# Designing an antibody Fv against a CbbQ/NirQ/NorQ C-terminal domain

The target is a CbbQ/NirQ/NorQ C-terminal domain-containing protein, and the sequence here may cover just one domain. The site under study combines arginine-rich helices with neighboring loops.

Target: MLNEAFLERFPVTFEQEYPSTSIEQKILSKLCSDADFCKRLADWADIIRKTFYDGGIEEIISTRRLVHIVRAYNIFGDKAKAIQVCVNRFDDETKQAFLELYDKVDADFVMPVDETPTV

The starting binder, an antibody Fv: VH: QVQLQESGAEVMKPGASVKISCKATGYIFTDEDMEWVKQRPGHGLEWIGEIDPEDGFTYYNEKFKGKATFTADTSSNTAYMQLSSLTSEDSAVYYCARYAESEPYWGQGTTLTVSS VL: DIELTQSPATLSVTPGDSVSLSCRASQSVGPFVHWYQQKSHESPRLLIKYGKKRASGIPSRFSGSGSGTDFTLSINSVETEDFGMYFCQQNQYLHVTFGGGTKLEIK

Co-folded model of the target and the binder:
């Protein structure tokens, strides 16, 4: 039961449509010297994508968007701000879901106080 | 609501420079990248590049490096694209666009005509 | 750079016909293909995002399918307001690219 349910939720063909987390981490690491953050972002993207294909969220994140986060991190020196700038592009439900998923891959992450203006 | 208002049409001579503006209203200007797109009849849409108004960082399509320069003024919520060393191949409609995965918005387009 | 090849270049139909437009990527872009409609003298309008998700306010006669390299926009029972240009866009990678477009015109 568990193996069958898991396989039905995560078909092998979907995994081959994306760069692996190690390949994506390599892409990010060319732009950012903080290897731990690059790994966290790649892991985060993988979980978002799996959650999207499972139907748990309505938005997904591209490698292009992860590059934007790394660039913001290089400028601000603050991972929470870099992530916040990215997720502010989404509606409140998606933003909260993305932040909660990031919190699961980074023990150092502090959930930001909700100060998102809608305009 | 969200609106991107571009500057008016321009008629320019070869070799000149032009600066197209894109004023954003209805959202927090620094929360989203500003995209620039070129459209010539029969050539479709070409992505020129983007600017992040929060930090001023830019990415350019290699084809447009040295041609296009992006800036953003957060005090007026206005993005700018300067096109330099104009040729007839620069004649096109130029759009600014706020690309958000959930709700993209496009300016009305700025027609640039370069003629000798 | 990812090339997006749209076909056909032109599609001439009568209102009420159903049509399919193709967008093929030179390499996999996951679901990150978006479809836009552009009418004469107007800005592009988003129809479909992530290959298959209809944008807000888009009629149900528009649908999208595909992932990876092959994407299709389908219009069931074309209406007179649907004539115009259709573009696909990919933004999986930093360099955003567009397809060359398909013109949907009245027969």
């Amino acid at each position: 039961m568990l193996n069958e349910a898991f396989l039905e939720r995560f078909p092998v063909t979907f995994e081959q449509e994306y760069p692996s987390t190690s390949i994506e981490q390599k892409i990010l690491s060319k732009l950012c010297s903080d290897a731990d953050f690059c790994k966290r972002l790649a892991d985060w993207a993988d979980i978002i994508r799996k959650t999207f294909y499972d139907g748990g969220i309505e938005e997904i994140i591209s490698t292009r968007r992860l590059v934007h986060i790394v660039r913001a991190y290089n400028i601000f020196g603050d991972k929470a701000k870099a992530i916040q700038v990215c997720v502010n592009r989404f509606d409140d439900e998606t933003k909260q879901a993305f932040l909660e998923l990031y919190d699961k891959v980074d023990a150092d992450f502090v959930m930001p106080v909700d100060e998102t203006p809608t305009v | 609501q969200v609106q991107l208002q571009e500057s008016g049409a321009e008629v320019m001579k070869p070799g000149a420079s032009v600066k197209i503006s894109c004023k954003a209203t209805g959202y927090i200007f620094t929360d989203e990248d500003m995209e620039w797109v070129k459209q010539r009849p029969g050539h479709g849409l070409e992505w020129i590049g983007e600017i992040d108004p929060e930090d001023g960082f830019t990415y350019y399509n290699e084809k447009f490096k040295g041609k296009a320069t992006f800036t953003a003024d957060t005090s007026s919520n206005t993005a700018y694209m300067q096109l330099s060393s104009l040729t007839s191949e620069d004649s096109a409609v130029y759009y600014c666009a706020r690309y958000a995965e959930s709700e993209p918005y496009w300016g009305q387009g700025t027609t640039l005509t370069v003629s000798s | 750079d990812i090339e997006l090849t749209q076909s056909p270049a032109t599609l001439s139909v009568t209102p009420g016909d159903s049509v399919s437009l193709s967008c093929r990527a030179s390499q996999s872009v996951g679901p990150f293909v978006h479809w836009y409609q552009q009418k004469s003298h107007e800005s592009p309008r988003l129809l479909i995002k992530y290959g298959k998700k209809r944008a807000s306010g888009i009629p149900s006669r528009f649908s999208g399918s595909g992932s990876g390299t092959d994407f299709t926009l389908s219009i069931n029972s074309v209406e007179t307001e649907d004539f115009g240009m259709y573009f696909c866009q990919q933004n999986q990678y930093l360099h955003v690219t567009f397809g060359g477009g398909t013109k949907l015109e009245i027969k």

Numbering runs sequentially along each chain. Binder residues are marked VH or VL, and unmarked residues belong to the target. Each variant is built on the best design so far, the template, and compared with it. All complexes are modeled, so structures and binding outcomes alike are predictions rather than measurements.

## The light-chain loops and the edge of CDR-H2

The VL Pro31Met variant's affinity probably rises above the template's. In CDR-L1, the proline rests against Tyr18 and Ile60, whereas methionine hydrogen-bonds to Tyr18 through its backbone. Proline lacks an amide hydrogen and restricts the main chain, so the benefit may lie in freeing the backbone. This variant becomes the template.

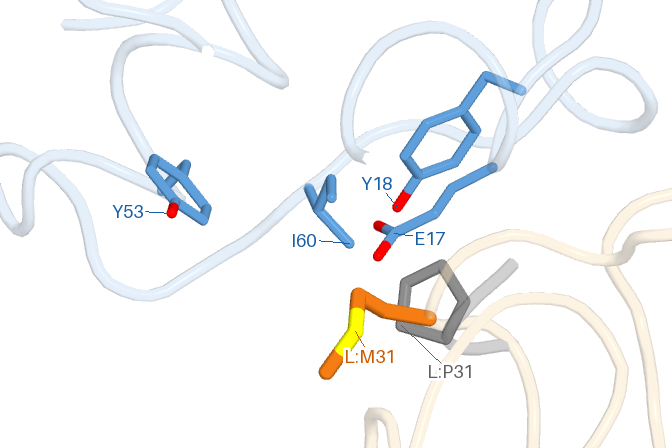
VL Pro31Met near Glu17, Tyr18 and Ile60, with the old side chain gray, the new one orange and target residues blue. Each close-up shows one of several predicted models, with close polar atoms joined by dashes; only those that persist from model to model count as bonds in the text.

The VL Leu94Ile variant's predicted binding parallels the template's. This CDR-L3 position trades a backbone hydrogen bond to Arg64 for side-chain contact with Arg64 and Val67. The two seem to balance, and leucine stays.

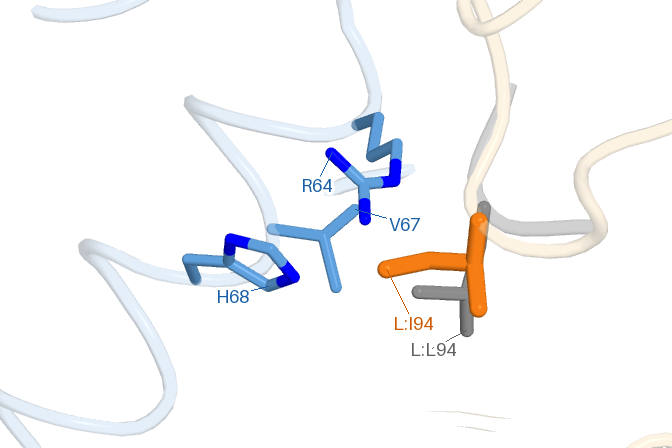
VL Leu94Ile with Arg64, Val67 and His68.

The VH Phe57Met variant's engagement with the target likely remains steady. Both side chains lie against Arg71 from CDR-H2, which suggests that this contact needs no aromatic ring. The template is unchanged.

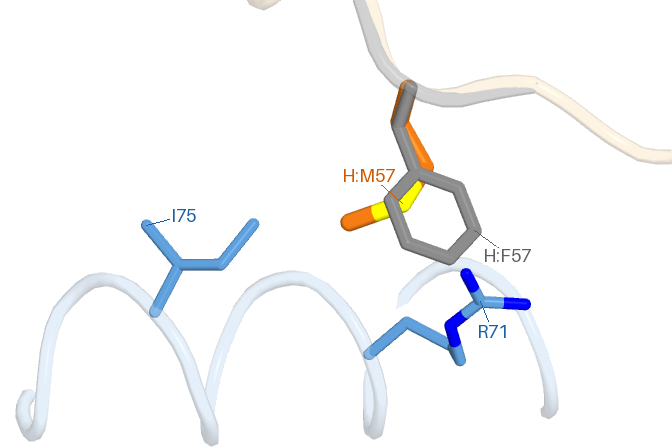
VH Phe57Met with Arg71 and Ile75.

## Around Arg64 and Arg65

In the VH Tyr99Asp variant, predicted recognition of the target is improved over the template. The CDR-H3 tyrosine has no lasting contact, but aspartate forms salt bridges with Arg64 and Arg65, and VH Glu101 now reaches Arg64 too. A carboxylate plausibly suits this concentration of positive charge, and the mutation is carried forward.

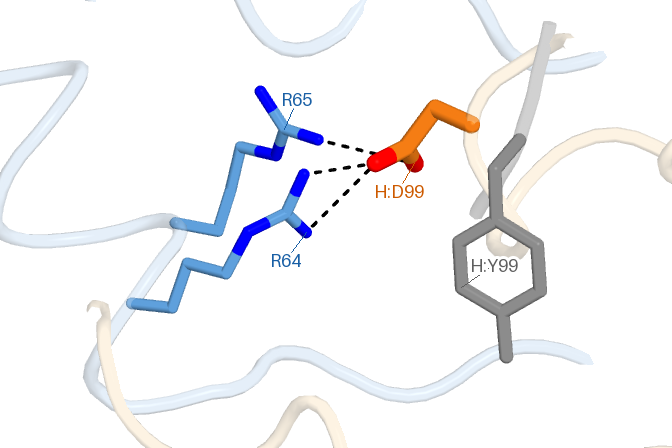
VH Tyr99Asp with Arg64 and Arg65.

Once VL Asn91Lys and VL Gln92Ser are in the sequence, affinity is expected to be far lower. In CDR-L3, lysine replaces a glancing contact with a positive charge close to Arg64. Serine keeps neither the glutamine's hydrogen bonds to Thr63 and the Arg64 backbone nor its contact with Tyr18 and Ser62. The whole binder shifts on the target. Repulsion and lost anchoring could each be responsible, and both mutations are dropped.

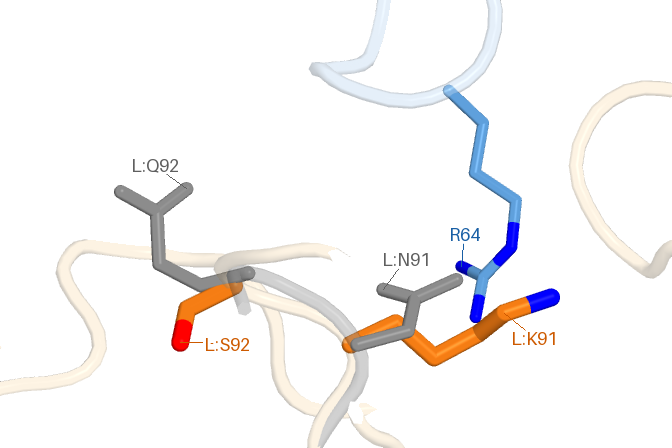
VL Asn91Lys and VL Gln92Ser near Arg64, with the old binder laid onto the new pose.

In the variant combining VH Asp33Glu and VH Asp55Ile, the binder's modeled hold is stronger. The longer acid in CDR-H1 keeps the salt bridges to Arg65 and Arg89, adds one to Arg64 and hydrogen-bonds to His68. In CDR-H2, aspartate meets only Ile75, while isoleucine covers Arg71, Ala72, Ile75 and Phe76, a largely nonpolar patch. Either change could supply the gain, and both enter the template.

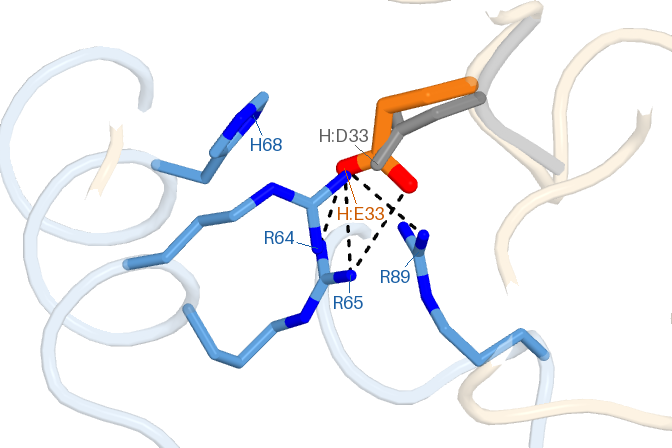
VH Asp33Glu with Arg64, Arg65, His68 and Arg89.

## The Ile60–Ser62 loop and the rim of the site

With VL Phe32Tyr and VL Asn91Leu, affinity probably sinks far below the template's. The CDR-L1 ring still sits against Tyr18 and the Ile60–Ser62 loop, and the tyrosine adds hydrogen bonds to that loop's backbone. Leucine, like asparagine, only grazes Ser62 and Arg64. A few contacts come and go elsewhere, but nothing clearly explains so large a fall. The pair is discarded.

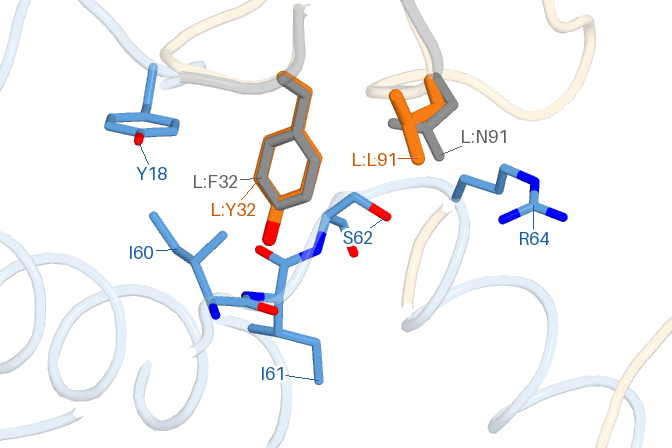
VL Phe32Tyr and VL Asn91Leu with Tyr18, Ile60, Ile61, Ser62 and Arg64.

The VH Ile55Val variant's computed binding is on a par with the template's. The shorter side chain gives up Arg71 and Ala72 but retains Ile75 and Phe76, which may be the part of the patch that matters. Isoleucine remains.

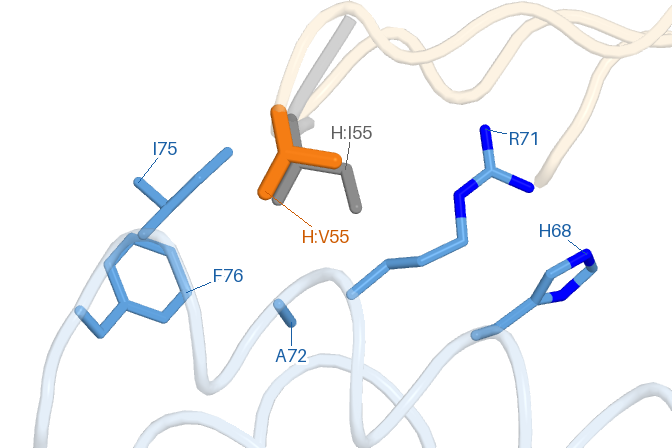
VH Ile55Val with His68, Arg71, Ala72, Ile75 and Phe76.

The VH Glu32Phe variant's engagement likely holds steady. In the template this CDR-H1 glutamate leans on Arg89 without a salt bridge, and phenylalanine does the same. An acid near an arginine is apparently not always needed for its charge. The mutation is not kept.

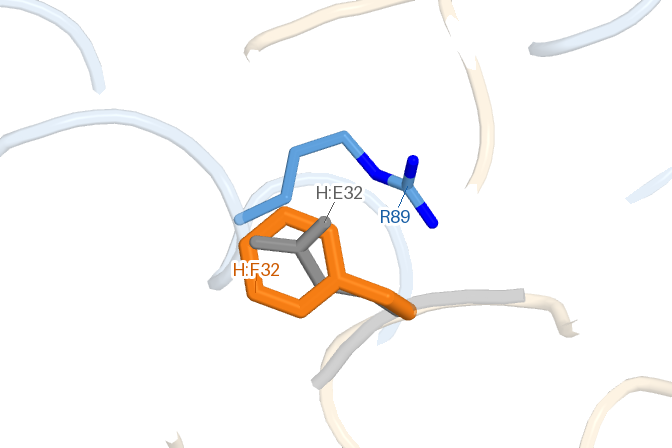
VH Glu32Phe with Arg89.

In the variant with VH Ser102Leu and VL Val29Ala, predicted recognition is poorer than in the template. Leucine in CDR-H3 settles against Arg89 and Phe90, where serine only brushes Arg89. Alanine in CDR-L1 loses valine's faint contact with Tyr18, as does VL Gln92 its firmer one. The smaller residue might support its loop less well, but the two effects cannot be separated, and neither mutation is retained.

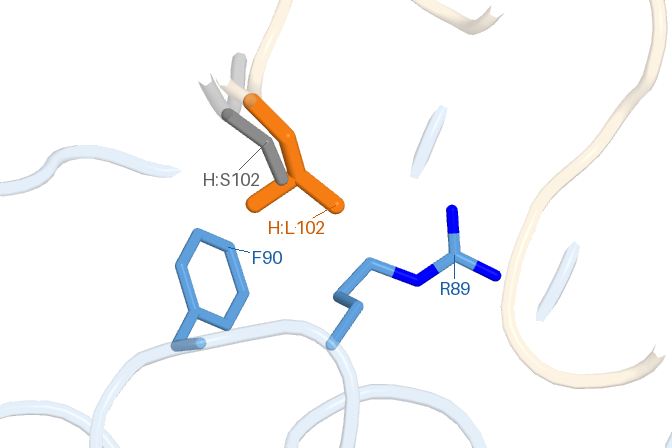
VH Ser102Leu with Arg89 and Phe90.

## Arg64 and the adjoining loop

Once VH Glu50Arg is in the sequence, predicted affinity is much lower. The CDR-H2 glutamate forms a salt bridge with Arg64 and a hydrogen bond with His68. Arginine forfeits both and sets a like charge against Arg64. The damage spreads, as VH Glu35 loses its bridge to Arg64 and VH Glu33 its bond to His68. The charge reversal appears to disrupt a shared network, and glutamate stays.

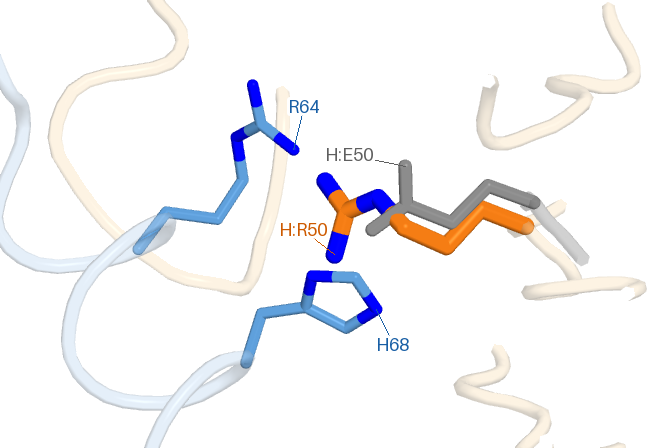
VH Glu50Arg with Arg64 and His68.

In the variant with VL Phe32Val and VL Asn91Leu, the modeled hold is essentially unchanged. Valine keeps only Ser62 of the ring's partners, while leucine now contacts Arg64 and makes a backbone hydrogen bond to Ser62. New contacts with Phe52 and Phe90 elsewhere may help compensate. The template stands. Since VL Leu91 is tolerated here, suspicion for the earlier fall turns toward VL Tyr32.

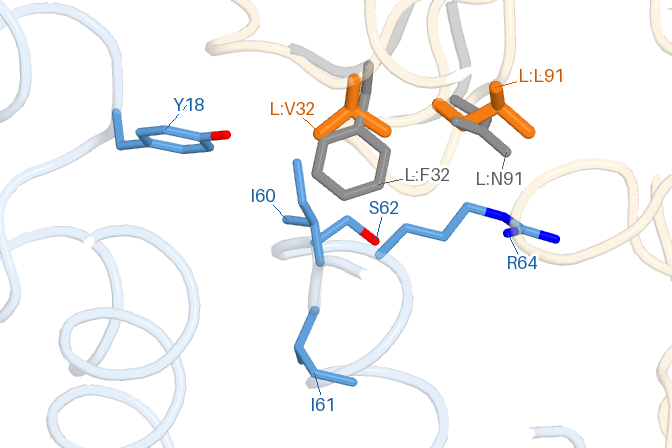
VL Phe32Val and VL Asn91Leu with Tyr18, Ile60, Ile61, Ser62 and Arg64.

With VL Phe32Tyr and VL Tyr93Trp, affinity probably drops far beneath the template's. The new tyrosine again bonds to the loop backbone, and tryptophan in CDR-L3 adds Ile27 to existing contacts with Pro19 and Thr63. However, VL Met31 loses its bond to Tyr18, and VH Glu33 leaves His68. Both variants containing VL Tyr32 fare badly, perhaps because its hydroxyl is costly to accommodate, though it is never tested alone. Neither mutation is adopted.

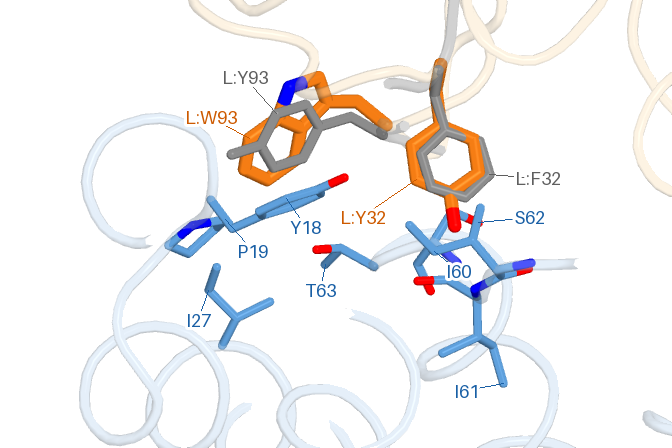
VL Phe32Tyr and VL Tyr93Trp with Tyr18, Pro19, Ile27 and the stretch from Ile60 to Thr63.

## The heavy-chain loops

The variant with VH Asp52Asn and VH Phe57Val outperforms the template in predicted binding. In CDR-H2, asparagine gives up the aspartate's hydrogen bond to His68 and only skims Val85. Valine keeps the phenylalanine's contact with Arg71 but not with His68. VH Tyr59 now lies against both of those residues, and VL Leu94 against Arg64. A smaller neighbor may let the tyrosine settle in, although neither mutation can be credited alone. Both join the template.

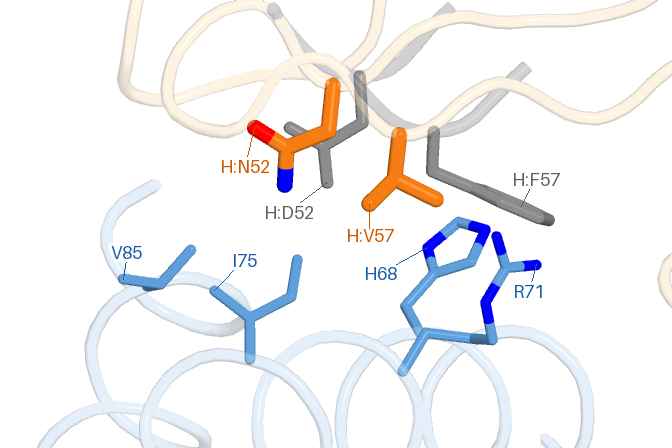
VH Asp52Asn and VH Phe57Val with His68, Arg71, Ile75 and Val85.

With VH Asp31Ile and VL Lys49Arg, engagement likely stays where it is. Isoleucine extends the CDR-H1 contact from Asn88 to Arg89, while the framework arginine loses the lysine's marginal contact with Glu59. VH Glu32 slips off Arg89, and VL Tyr50 loses its hydrogen bond to Glu59. Gains and losses seem to cancel, and the template is retained.

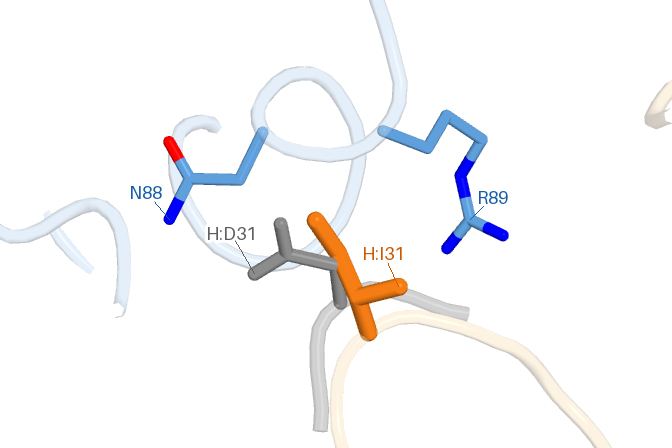
VH Asp31Ile with Asn88 and Arg89.

In the VH Asp99Ile variant, recognition is predicted to be poorer than in the template. The aspartate by now bridges Arg64, Arg65 and Arg89, whereas isoleucine finds no stable partner, and VH Glu101 also loses Arg64. Aspartate thus outranks both an aromatic and an aliphatic residue here, which points to charge as the reason. It stays.

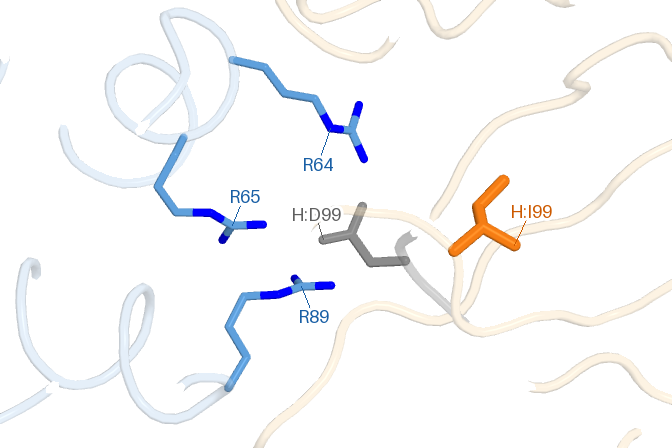
VH Asp99Ile with Arg64, Arg65 and Arg89.

## The assembled interface

The best design carries VL Pro31Met together with VH Asp33Glu, Asp52Asn, Asp55Ile, Phe57Val and Tyr99Asp. Its predicted binding is far better than that of the starting Fv, and its interface is modeled with confidence.

Final design: VH: QVQLQESGAEVMKPGASVKISCKATGYIFTDEEMEWVKQRPGHGLEWIGEINPEIGVTYYNEKFKGKATFTADTSSNTAYMQLSSLTSEDSAVYYCARDAESEPYWGQGTTLTVSS VL: DIELTQSPATLSVTPGDSVSLSCRASQSVGMFVHWYQQKSHESPRLLIKYGKKRASGIPSRFSGSGSGTDFTLSINSVETEDFGMYFCQQNQYLHVTFGGGTKLEIK

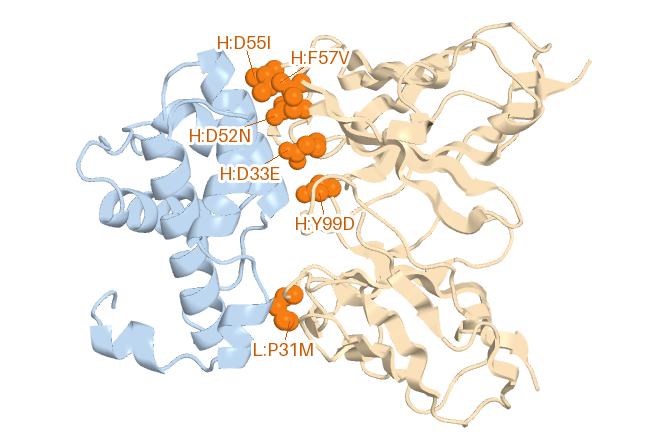
The final complex, with the target pale blue, the binder pale orange and side chains that differ from the start as orange spheres.

Above all, the predictions favor acids facing Arg64, Arg65 and Arg89: glutamates at VH 33, 35, 50 and 101, and aspartate at VH 99. VH Glu33 and VH Glu50 also hydrogen-bond to His68. Toward Ile75 and Phe76, the favored residue at VH 55 is isoleucine or valine. Valine at VH 57, paired with VH Asn52, accompanies the contact of VH Tyr59 with His68 and Arg71.

On the light chain, the models favor methionine over proline at VL 31, with its backbone bonded to Tyr18, and they support keeping VL Gln92 against Thr63 and Arg64. Phenylalanine suits VL 32, and valine is tolerated there alongside VL Leu91.

The predictions argue against positive charge near Arg64, against replacing the acid at VH 99 with a nonpolar residue and, less directly, against tyrosine at VL 32. Extra nonpolar contact with Arg89 brings no predicted gain in these variants.